# An antibody Fv against a Selenomonas excisionase-family protein

Target, an excisionase-family DNA binding domain-containing protein from Selenomonas: MLYEQKILLTVKEFAKVSGLGETCIRNLVRVDGFPVLKNGRKYMIHRQAADKWLEEQAKGTGGHRAAV

Starting Fv: VH: QVQLVQSGAEVKKPGASVKVSCKASGYTFTSYGINWVRQAPGQGLEWMGWINPGSGDTDYAQKVQGRVTMTADTSTSTAYMDLRSLRSDDTAVYYCAREFHPGSEDGREVWGQGTTVTVSS VL: DIVMTQTPLSLSVTPGQPASISCKSSQSLVDSDGFILLYWYLQKPGQPPQLLIYEGSFRASGVPDRFSGSGSGTDFTLKISRVEAEDVGIYYCMQDVQPPSTFGQGTKVEIK

Folding the sequences together gives this model.
Amino acid sequence: MLYEQKILLTVKEFAKVSGLGETCIRNLVRVDGFPVLKNGRKYMIHRQAADKWLEEQAKGTGGHRAAV
Amino acid sequence: QVQLVQSGAEVKKPGASVKVSCKASGYTFTSYGINWVRQAPGQGLEWMGWINPGSGDTDYAQKVQGRVTMTADTSTSTAYMDLRSLRSDDTAVYYCAREFHPGSEDGREVWGQGTTVTVSS
Amino acid sequence: DIVMTQTPLSLSVTPGQPASISCKSSQSLVDSDGFILLYWYLQKPGQPPQLLIYEGSFRASGVPDRFSGSGSGTDFTLKISRVEAEDVGIYYCMQDVQPPSTFGQGTKVEIK
């Protein structure tokens, strides 16, 4: 896949590689700490940092809700 | 605290130039774009252009293309708007505004206080 | 350029009553990633504009929940459920889907 080698991805591109829906990713770019840059008018997701961020969410890093 | 402080009011004659400064503080200057917006007396808002202080990339409204240069000095965290060949219809309050980033902890849109530029013969 | 048309241009509202402002764009404000790039601003007398609503319907930090934005494509509405004295000023819609960013003409809201 073309997107596997890119460092910065659009919302559509990250949807294709992550298994998340576009609506979910649009919501993630509004979440504090999600690794996104703004390039002009476009949000660009840092692939490796986003992968790590999602891994930490699945493990419960933001999961004081999960650790209750 | 995020703050944008602009240079003082200017009175100019037609054909002159004005350079408005916008000093940023309280955040990483290169991480946010700066918009420039003007407002003629008793009128609405008009976007003039935008600069990315990190890359130096700019985008200008067609109406002012060729007369405007937007720059950023990262060593002083200051954005500049230079408007040349001034006309009476350039009389306005000029604002700089830090781009809004909804996902950032303090990504609020922040406006400078405005700089009044009066162009009269 | 995308033209932004606001109606009404002026409102006089009894305190505590609702207000509604319409904004229509000449083109869709949905970008290629599905974001709605429509913004609402309030400019209080003697102040710079302040962001109220971003991306069609999201309140900026510190904005009271009596402000709500809605709409899709080209037709957008700002509602104030109960107008207060501090809400007086000129309201602008703005699009940022393509340059130049453009504003509506403004809607002046007054208390009567």

Numbering is sequential along each chain. Binder residues carry VH or VL, and all others belong to the target.

The site spans a helical face (Val11, Lys12, Arg26, Val29, Arg30), a loop carrying Asp32, and two strands between Val36 and Tyr43 that turn at Gly40 and Arg41. Basic side chains mix with hydrophobic patches. Initially, CDR-L1 and CDR-L2 meet the helices, CDR-H3 meets Asp32 and the strands, and CDR-H2 and CDR-L3 flank the turn.

All structures and binding outcomes here are computed, not measured.

## Trial 1: VH H101G + VL P99T

VH His101 rests against Lys38, and VL Pro99 against Arg41. The predicted effect on binding, judged against the starting Fv, is neutral. The glycine makes no lasting contact, while VL Thr99 hydrogen-bonds to Arg41. The changes may offset each other, or both may matter little. The starting Fv remains the working design.

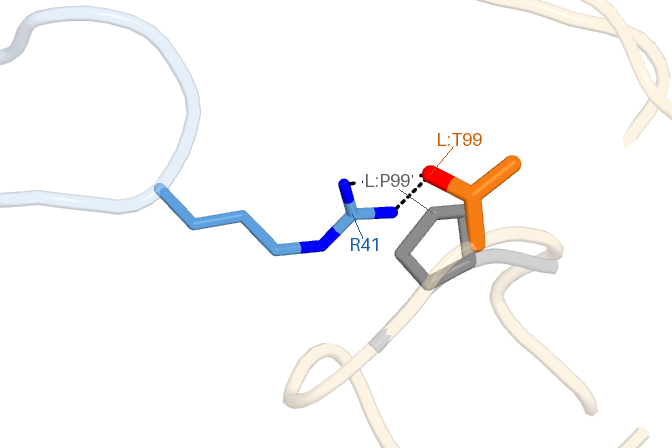
VL P99T beside Arg41, with the old side chain gray, the new one orange and the target blue. Each close-up shows one of several predicted models, with close polar atoms joined by dashes; the description keeps to bonds found in a majority of the models.

## Trial 2: VH H101W + VL F35D

VH His101 touches Lys38, while VL Phe35 sits among Val11, Arg26, Val29 and Tyr43. With these changes, predicted binding weakens sharply. No reliable pose emerges. Burying a carboxylate in a largely nonpolar patch is probably costly, though the bulky tryptophan may contribute.

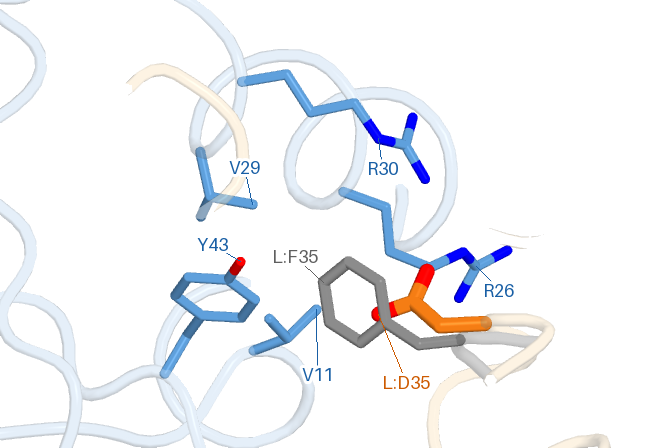
VL F35D laid onto the earlier pose, among Val11, Arg26, Val29, Arg30 and Tyr43.

## Trial 3: VH G103F + VL P100T

VH Gly103 shares a backbone hydrogen bond with Asp32, and VL Pro100 has no persistent contact. Calculations indicate that the pair favors complex formation, and it enters the working design.

VH Phe103 lies against Val36, Leu37, Lys38 and Tyr43, while VL Thr100 only grazes Arg41. That arginine gains packing from VL Gln98 but loses packing from VL Pro99 and a backbone hydrogen bond from VL Asp96. Covering the strands with an aromatic ring is the likeliest benefit, although neither change is tested alone.

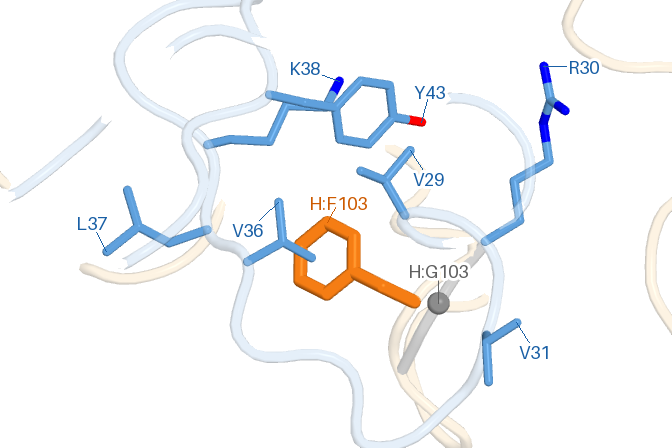
VH G103F with nearby target residues, including Val36, Leu37, Lys38 and Tyr43.

## Trial 4: VL F35P + VL T100Y

VL Phe35 contacts Val11, Arg26, Val29, Arg30 and Tyr43, and VL Thr100 brushes Arg41. Computed verdict: a large loss. The complex cannot be placed with confidence. Proline probably leaves the aromatic ring's space unfilled and may distort CDR-L1, but the tyrosine's share is unknown.

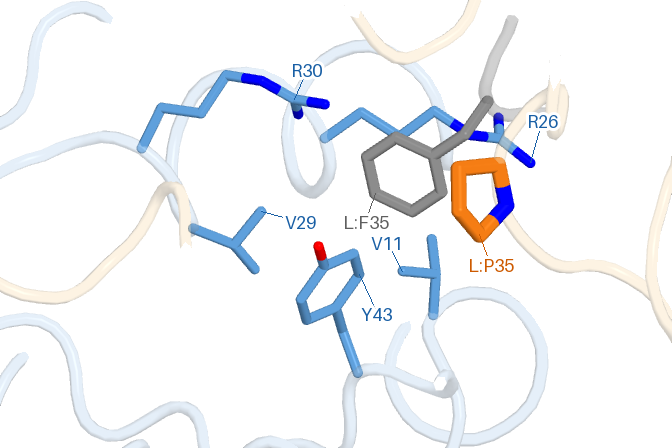
VL F35P among Val11, Arg26, Val29, Arg30 and Tyr43.

## Trial 5: VH H101F + VH E105D

VH His101 contacts Lys38, and VH Glu105 lies near the similarly charged Asp32. In the model, this variant looks like a worse binder than the working design.

VH Phe101 takes up Val36, Leu37, Lys38 and Tyr43, while VH Phe103 trades Leu37 and Lys38 for Val29 and Arg30. VH Asp105 has no stable contact, and VL Asp31 gains a salt bridge to Lys42. The two rings may be competing for one surface.

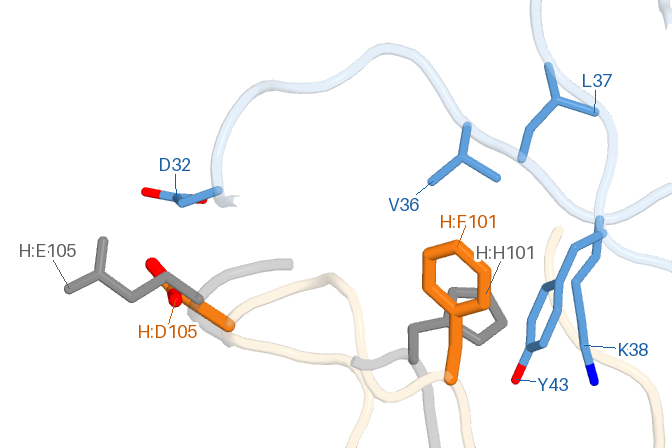
VH H101F + VH E105D beside Asp32, Val36, Leu37, Lys38 and Tyr43.

## Trial 6: VL Y54H + VL P99A + VL T100N

Framework residue VL Tyr54 grazes Arg30. The VL Pro99 backbone hydrogen-bonds to Arg41, which VL Thr100 lightly touches. The verdict is greatly reduced predicted binding. There is no dependable pose to explain it, though losing proline could loosen CDR-L3.

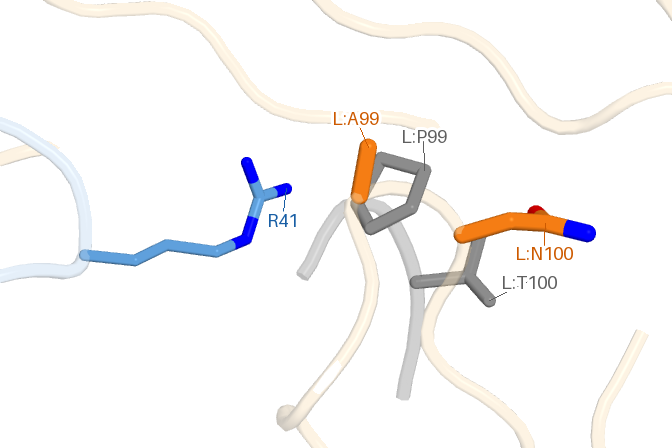
VL P99A + VL T100N beside Arg41.

## Trial 7: VH W50Y + VH S104H + VL Q98E

VH Trp50 rests on Gly40, VH Ser104 skims Asp32, and VL Gln98 lies against Arg41. The predicted effect on binding, relative to the working design, is a reduction.

VH Tyr50 only brushes Gly40 and Arg41, and VH His104 stays marginal at Asp32. VL Glu98 keeps the packing and adds a hydrogen bond to the Arg41 backbone, while VH Glu99 gains a salt bridge to Lys38. Losing tryptophan's broad cover of the turn may outweigh these additions.

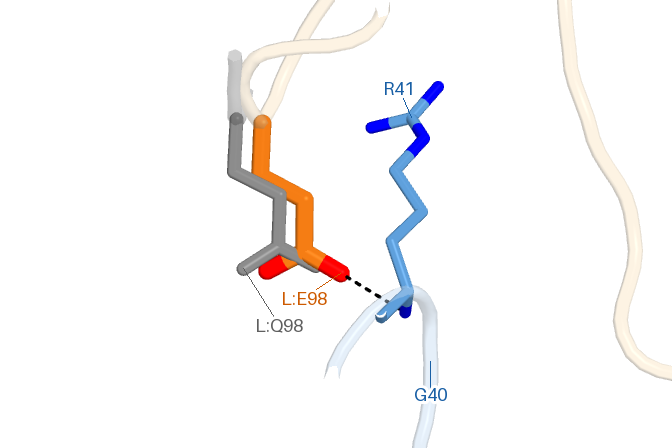
VL Q98E beside Gly40 and Arg41.

## Trial 8: VH W50L + VL D33Y

VH Trp50 covers Gly40. VL Asp33 touches Val11, forms a salt bridge with Lys42, and hydrogen-bonds to the Lys12 backbone and, through its own backbone, to Arg26. With both replaced, modelled binding weakens greatly.

The Fv docks differently, with VH Leu50 on Arg41 and VL Tyr33 on Val29 and Tyr43. This suggests that the aspartate's polar network helps set the binder's orientation.

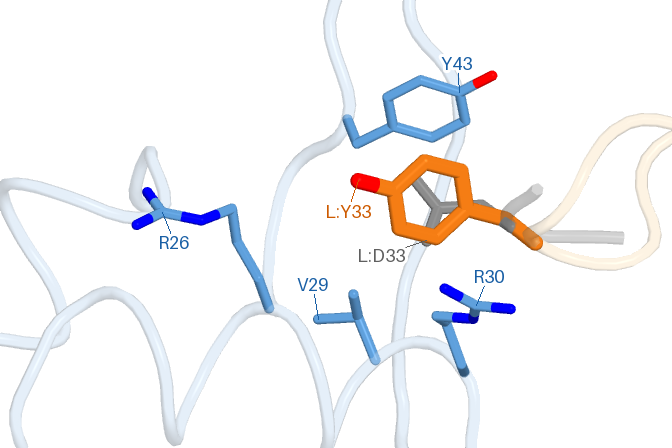
VL D33Y near Arg26, Val29, Arg30 and Tyr43, with the earlier binder laid onto the variant's pose.

## Trial 9: VH W50V + VL D33I + VL G34I

VH Trp50 meets Gly40, VL Asp33 engages Val11, Lys12, Arg26 and Lys42, and VL Gly34 grazes Arg26. Calculations indicate that these changes strongly disfavor complex formation. No trustworthy pose results. Isoleucine cannot supply aspartate's side-chain bonds, and a branched residue replacing glycine may strain the loop.

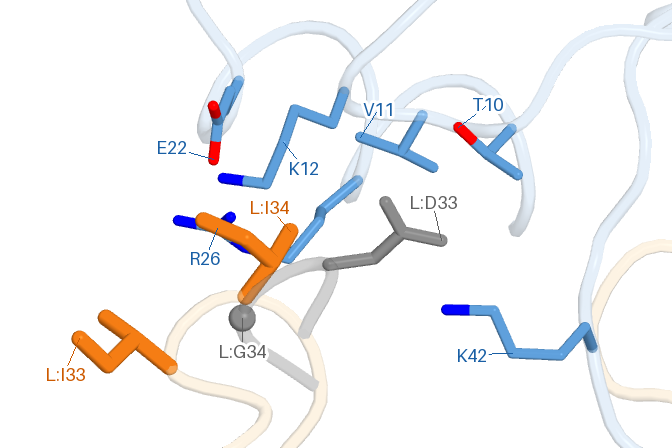
VL D33I + VL G34I laid onto the earlier pose, near Val11, Lys12, Arg26 and Lys42.

## Trial 10: VH E105R + VL G34P + VL Y54F

VH Glu105 sits near Asp32, while VL Gly34 and VL Tyr54 lightly touch Arg26 and Arg30, respectively. Predicted verdict: a heavy loss. The pose is uncertain. Arginine might be expected to suit Asp32, but any benefit could be masked by proline restricting the CDR-L1 backbone.

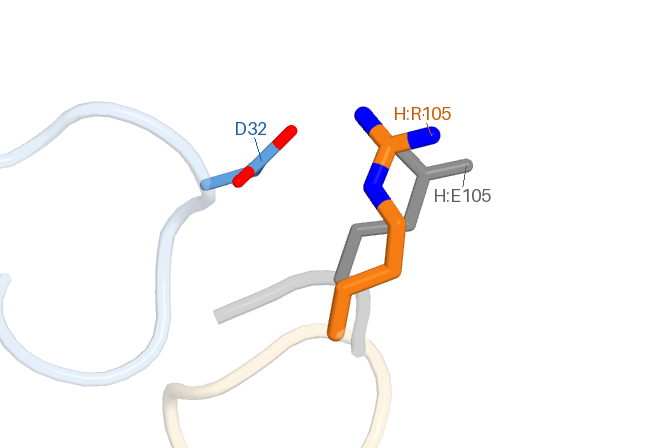
VH E105R beside Asp32.

## Trial 11: VH F100M + VL Q98E

VH Phe100 just reaches Lys38, and VL Gln98 rests against Arg41. This variant is predicted to be a better binder than the working design, and replaces it.

VH Met100 remains peripheral, while VL Glu98 again adds a hydrogen bond to the Arg41 backbone. An acid plausibly suits this basic turn, which would point to the VH changes as the problem in trial 7. A contribution from methionine cannot be excluded.

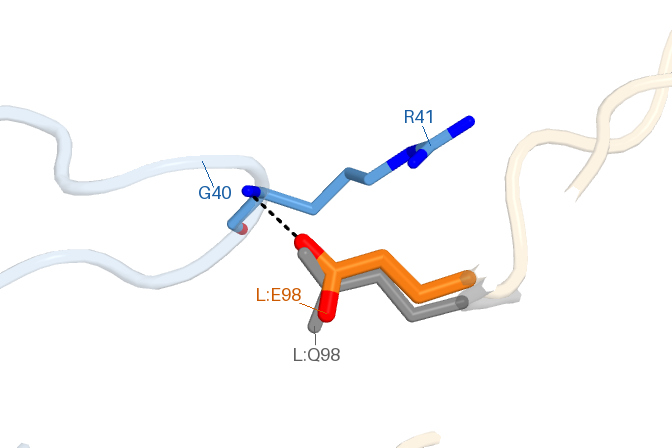
VL Q98E at Gly40 and Arg41.

## Trial 12: VH W50L + VL S32R

VH Trp50 lies on Gly40, and VL Ser32 hydrogen-bonds to Lys42 and, through its backbone, to Lys12. The computed verdict is reduced binding.

VH Leu50 merely skims Arg41, and VL Arg32 brushes Lys12 with neither hydrogen bond. Lost packing, lost bonds and a positive charge beside two lysines could all contribute.

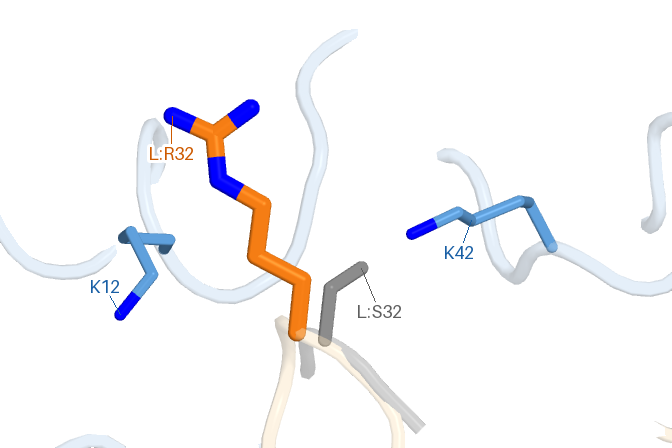
VL S32R beside Lys12 and Lys42.

## Trial 13: VH F103Y + VL D33Y + VL Y54L

VH Phe103 covers the strands and now shares a backbone hydrogen bond with Gly33. VL Asp33 holds its network around Lys12 and Lys42, and VL Tyr54 now leans on Arg30. The predicted effect on binding is a large reduction. No convincing pose is found. VL D33Y also features in trial 8, so this result says little about tyrosine at VH 103 itself.

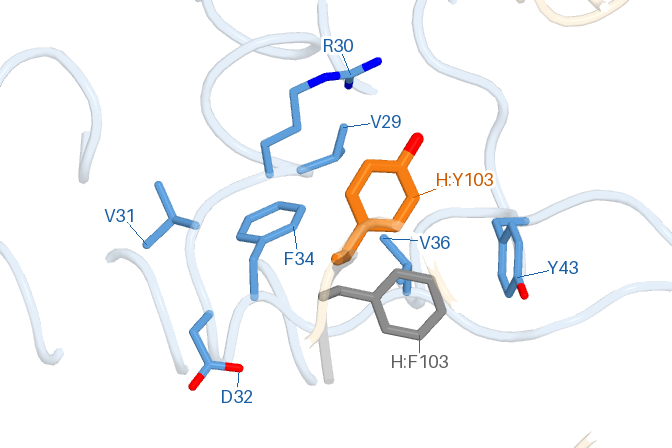
VH F103Y near Val29, Arg30, Asp32, Val36 and Tyr43.

## Trial 14: VL L37M + VL Y39E + VL D96G

VL Leu37 and VL Tyr39 make no lasting target contact, while VL Asp96 packs against Arg41 and forms a salt bridge with it. With these changes, predicted binding improves, and all three join the working design.

VL Gly96 hydrogen-bonds to Arg41 through its backbone, VL Met37 grazes it, and VL Glu39 has no steady contact. Arg41 loses its salt bridges to both VL Asp96 and VH Asp59, so the contacts do not readily explain the gain. Glycine may let the arginine settle closer to the loop.

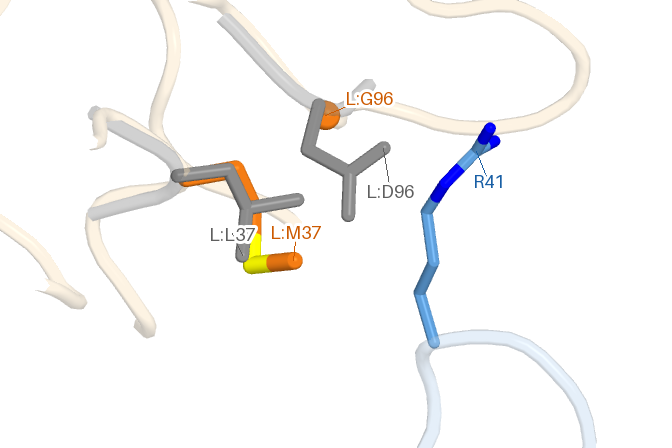
VL D96G + VL L37M beside Arg41.

## Trial 15: VH F103R + VL D33Y

VH Phe103 lies across Val36, Leu37, Lys38 and Tyr43, and VL Asp33 bonds to Lys12, Arg26 and Lys42. Calculations indicate that the pair strongly disfavors complex formation. The binder finds no well-defined position. Arginine probably suits the nonpolar patch beside Lys38 poorly, but losing the aspartate might suffice.

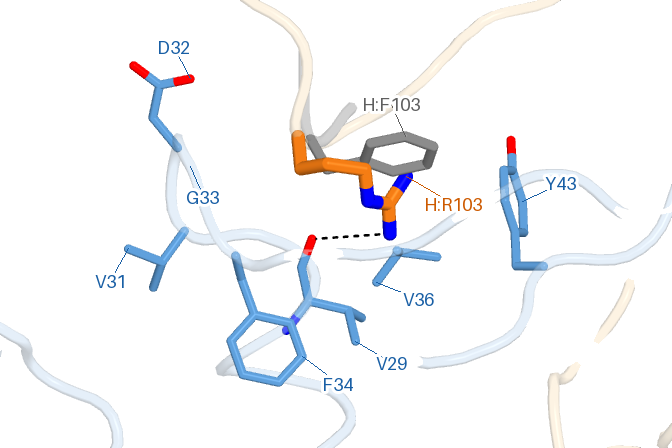
VH F103R near Val29, Asp32, Gly33, Val36 and Tyr43.

## Trial 16: VH N52E + VH E105R + VL F35M

VH Asn52 grazes Asn39, the VH Glu105 backbone hydrogen-bonds to Asp32, and VL Phe35 sits among Val11, Arg26, Val29 and Tyr43. Modelled verdict: a large loss. The pose is unresolved. Flexible methionine may be a poor substitute for a flat ring, although VH E105R, shared with trial 10, is also suspect.

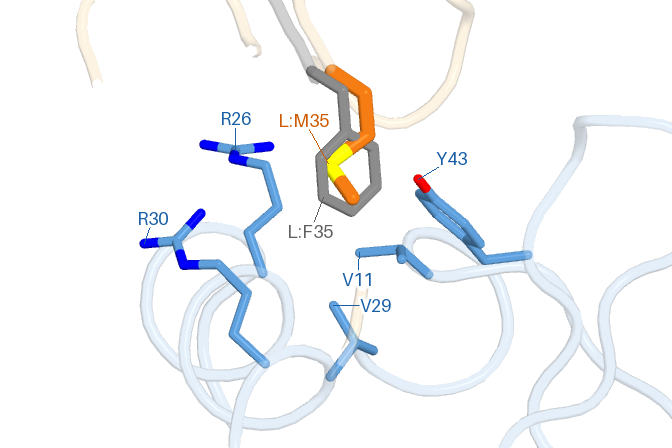
VL F35M among Val11, Arg26, Val29, Arg30 and Tyr43.

## Trial 17: VL F58D + VL T100W

VL Phe58 rests on Arg30, and VL Thr100 brushes Arg41. In the prediction, this variant looks like a far worse binder than the working design.

VL Asp58 forms a salt bridge with Arg30, VL Trp100 has no stable contact, and VH Asn52 gains a hydrogen bond to Asn39. CDR-H3 loses its backbone bonds to Asp32 and Gly33, along with the packing of VH Pro102 on Arg30. An exposed salt bridge may not repay the lost packing, or tryptophan may disturb the neighboring loops.

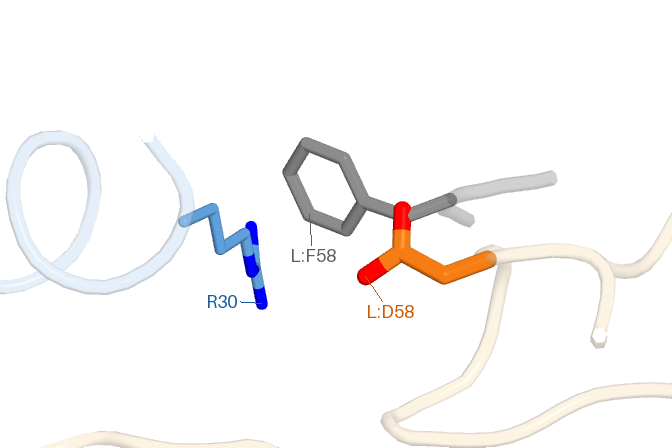
VL F58D beside Arg30.

## The resulting design

The best design carries VH F100M + G103F and VL L37M + Y39E + D96G + Q98E + P100T, from trials 3, 11 and 14. It is predicted to bind far better than the starting Fv, with moderate confidence in the modelled interface.

Final Fv: VH: QVQLVQSGAEVKKPGASVKVSCKASGYTFTSYGINWVRQAPGQGLEWMGWINPGSGDTDYAQKVQGRVTMTADTSTSTAYMDLRSLRSDDTAVYYCAREMHPFSEDGREVWGQGTTVTVSS VL: DIVMTQTPLSLSVTPGQPASISCKSSQSLVDSDGFIMLEWYLQKPGQPPQLLIYEGSFRASGVPDRFSGSGSGTDFTLKISRVEAEDVGIYYCMQGVEPTSTFGQGTKVEIK

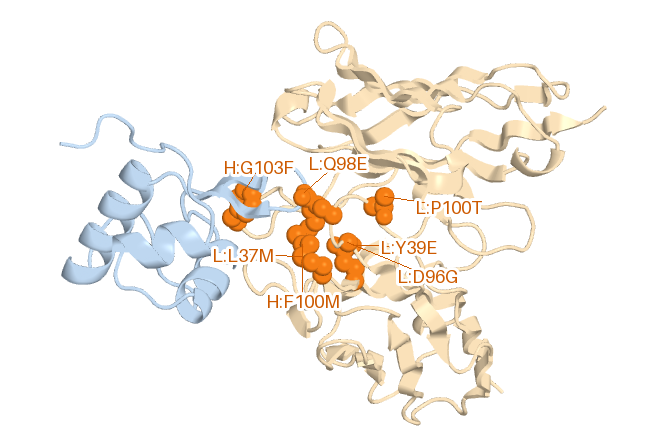
The final complex, with the target pale blue, the binder pale orange and side chains that differ from the start as orange spheres.

## What this target wants

The predictions favor aromatic cover at two patches: VL Phe35 among Val11, Arg26, Val29 and Tyr43, and VH Phe103 across the strands. They also favor keeping VH Trp50 on Gly40 and VL Phe58 on Arg30.

Near Lys12 and Lys42, the preference is for short polar or acidic side chains, as in VL Ser32 and VL Asp33, with flexible VL Gly34 alongside. VL Glu55 pairs with Arg30. CDR-L3 holds Arg41 through hydrogen bonds from VL Gly96, VL Glu98, VL Pro99 and VL Ser101, and the original salt bridges there appear dispensable.

Predicted binding falls sharply in every variant that replaces VL Asp33, VL Gly34 or VL Phe35. Variants with a second ring at VH 101, or arginine at VL 32, VH 103 or VH 105, also fare worse. Although the site is basic, the predictions do not favor trading its aromatic partners for acids. Because every trial combines changes, these single-position preferences remain inferences.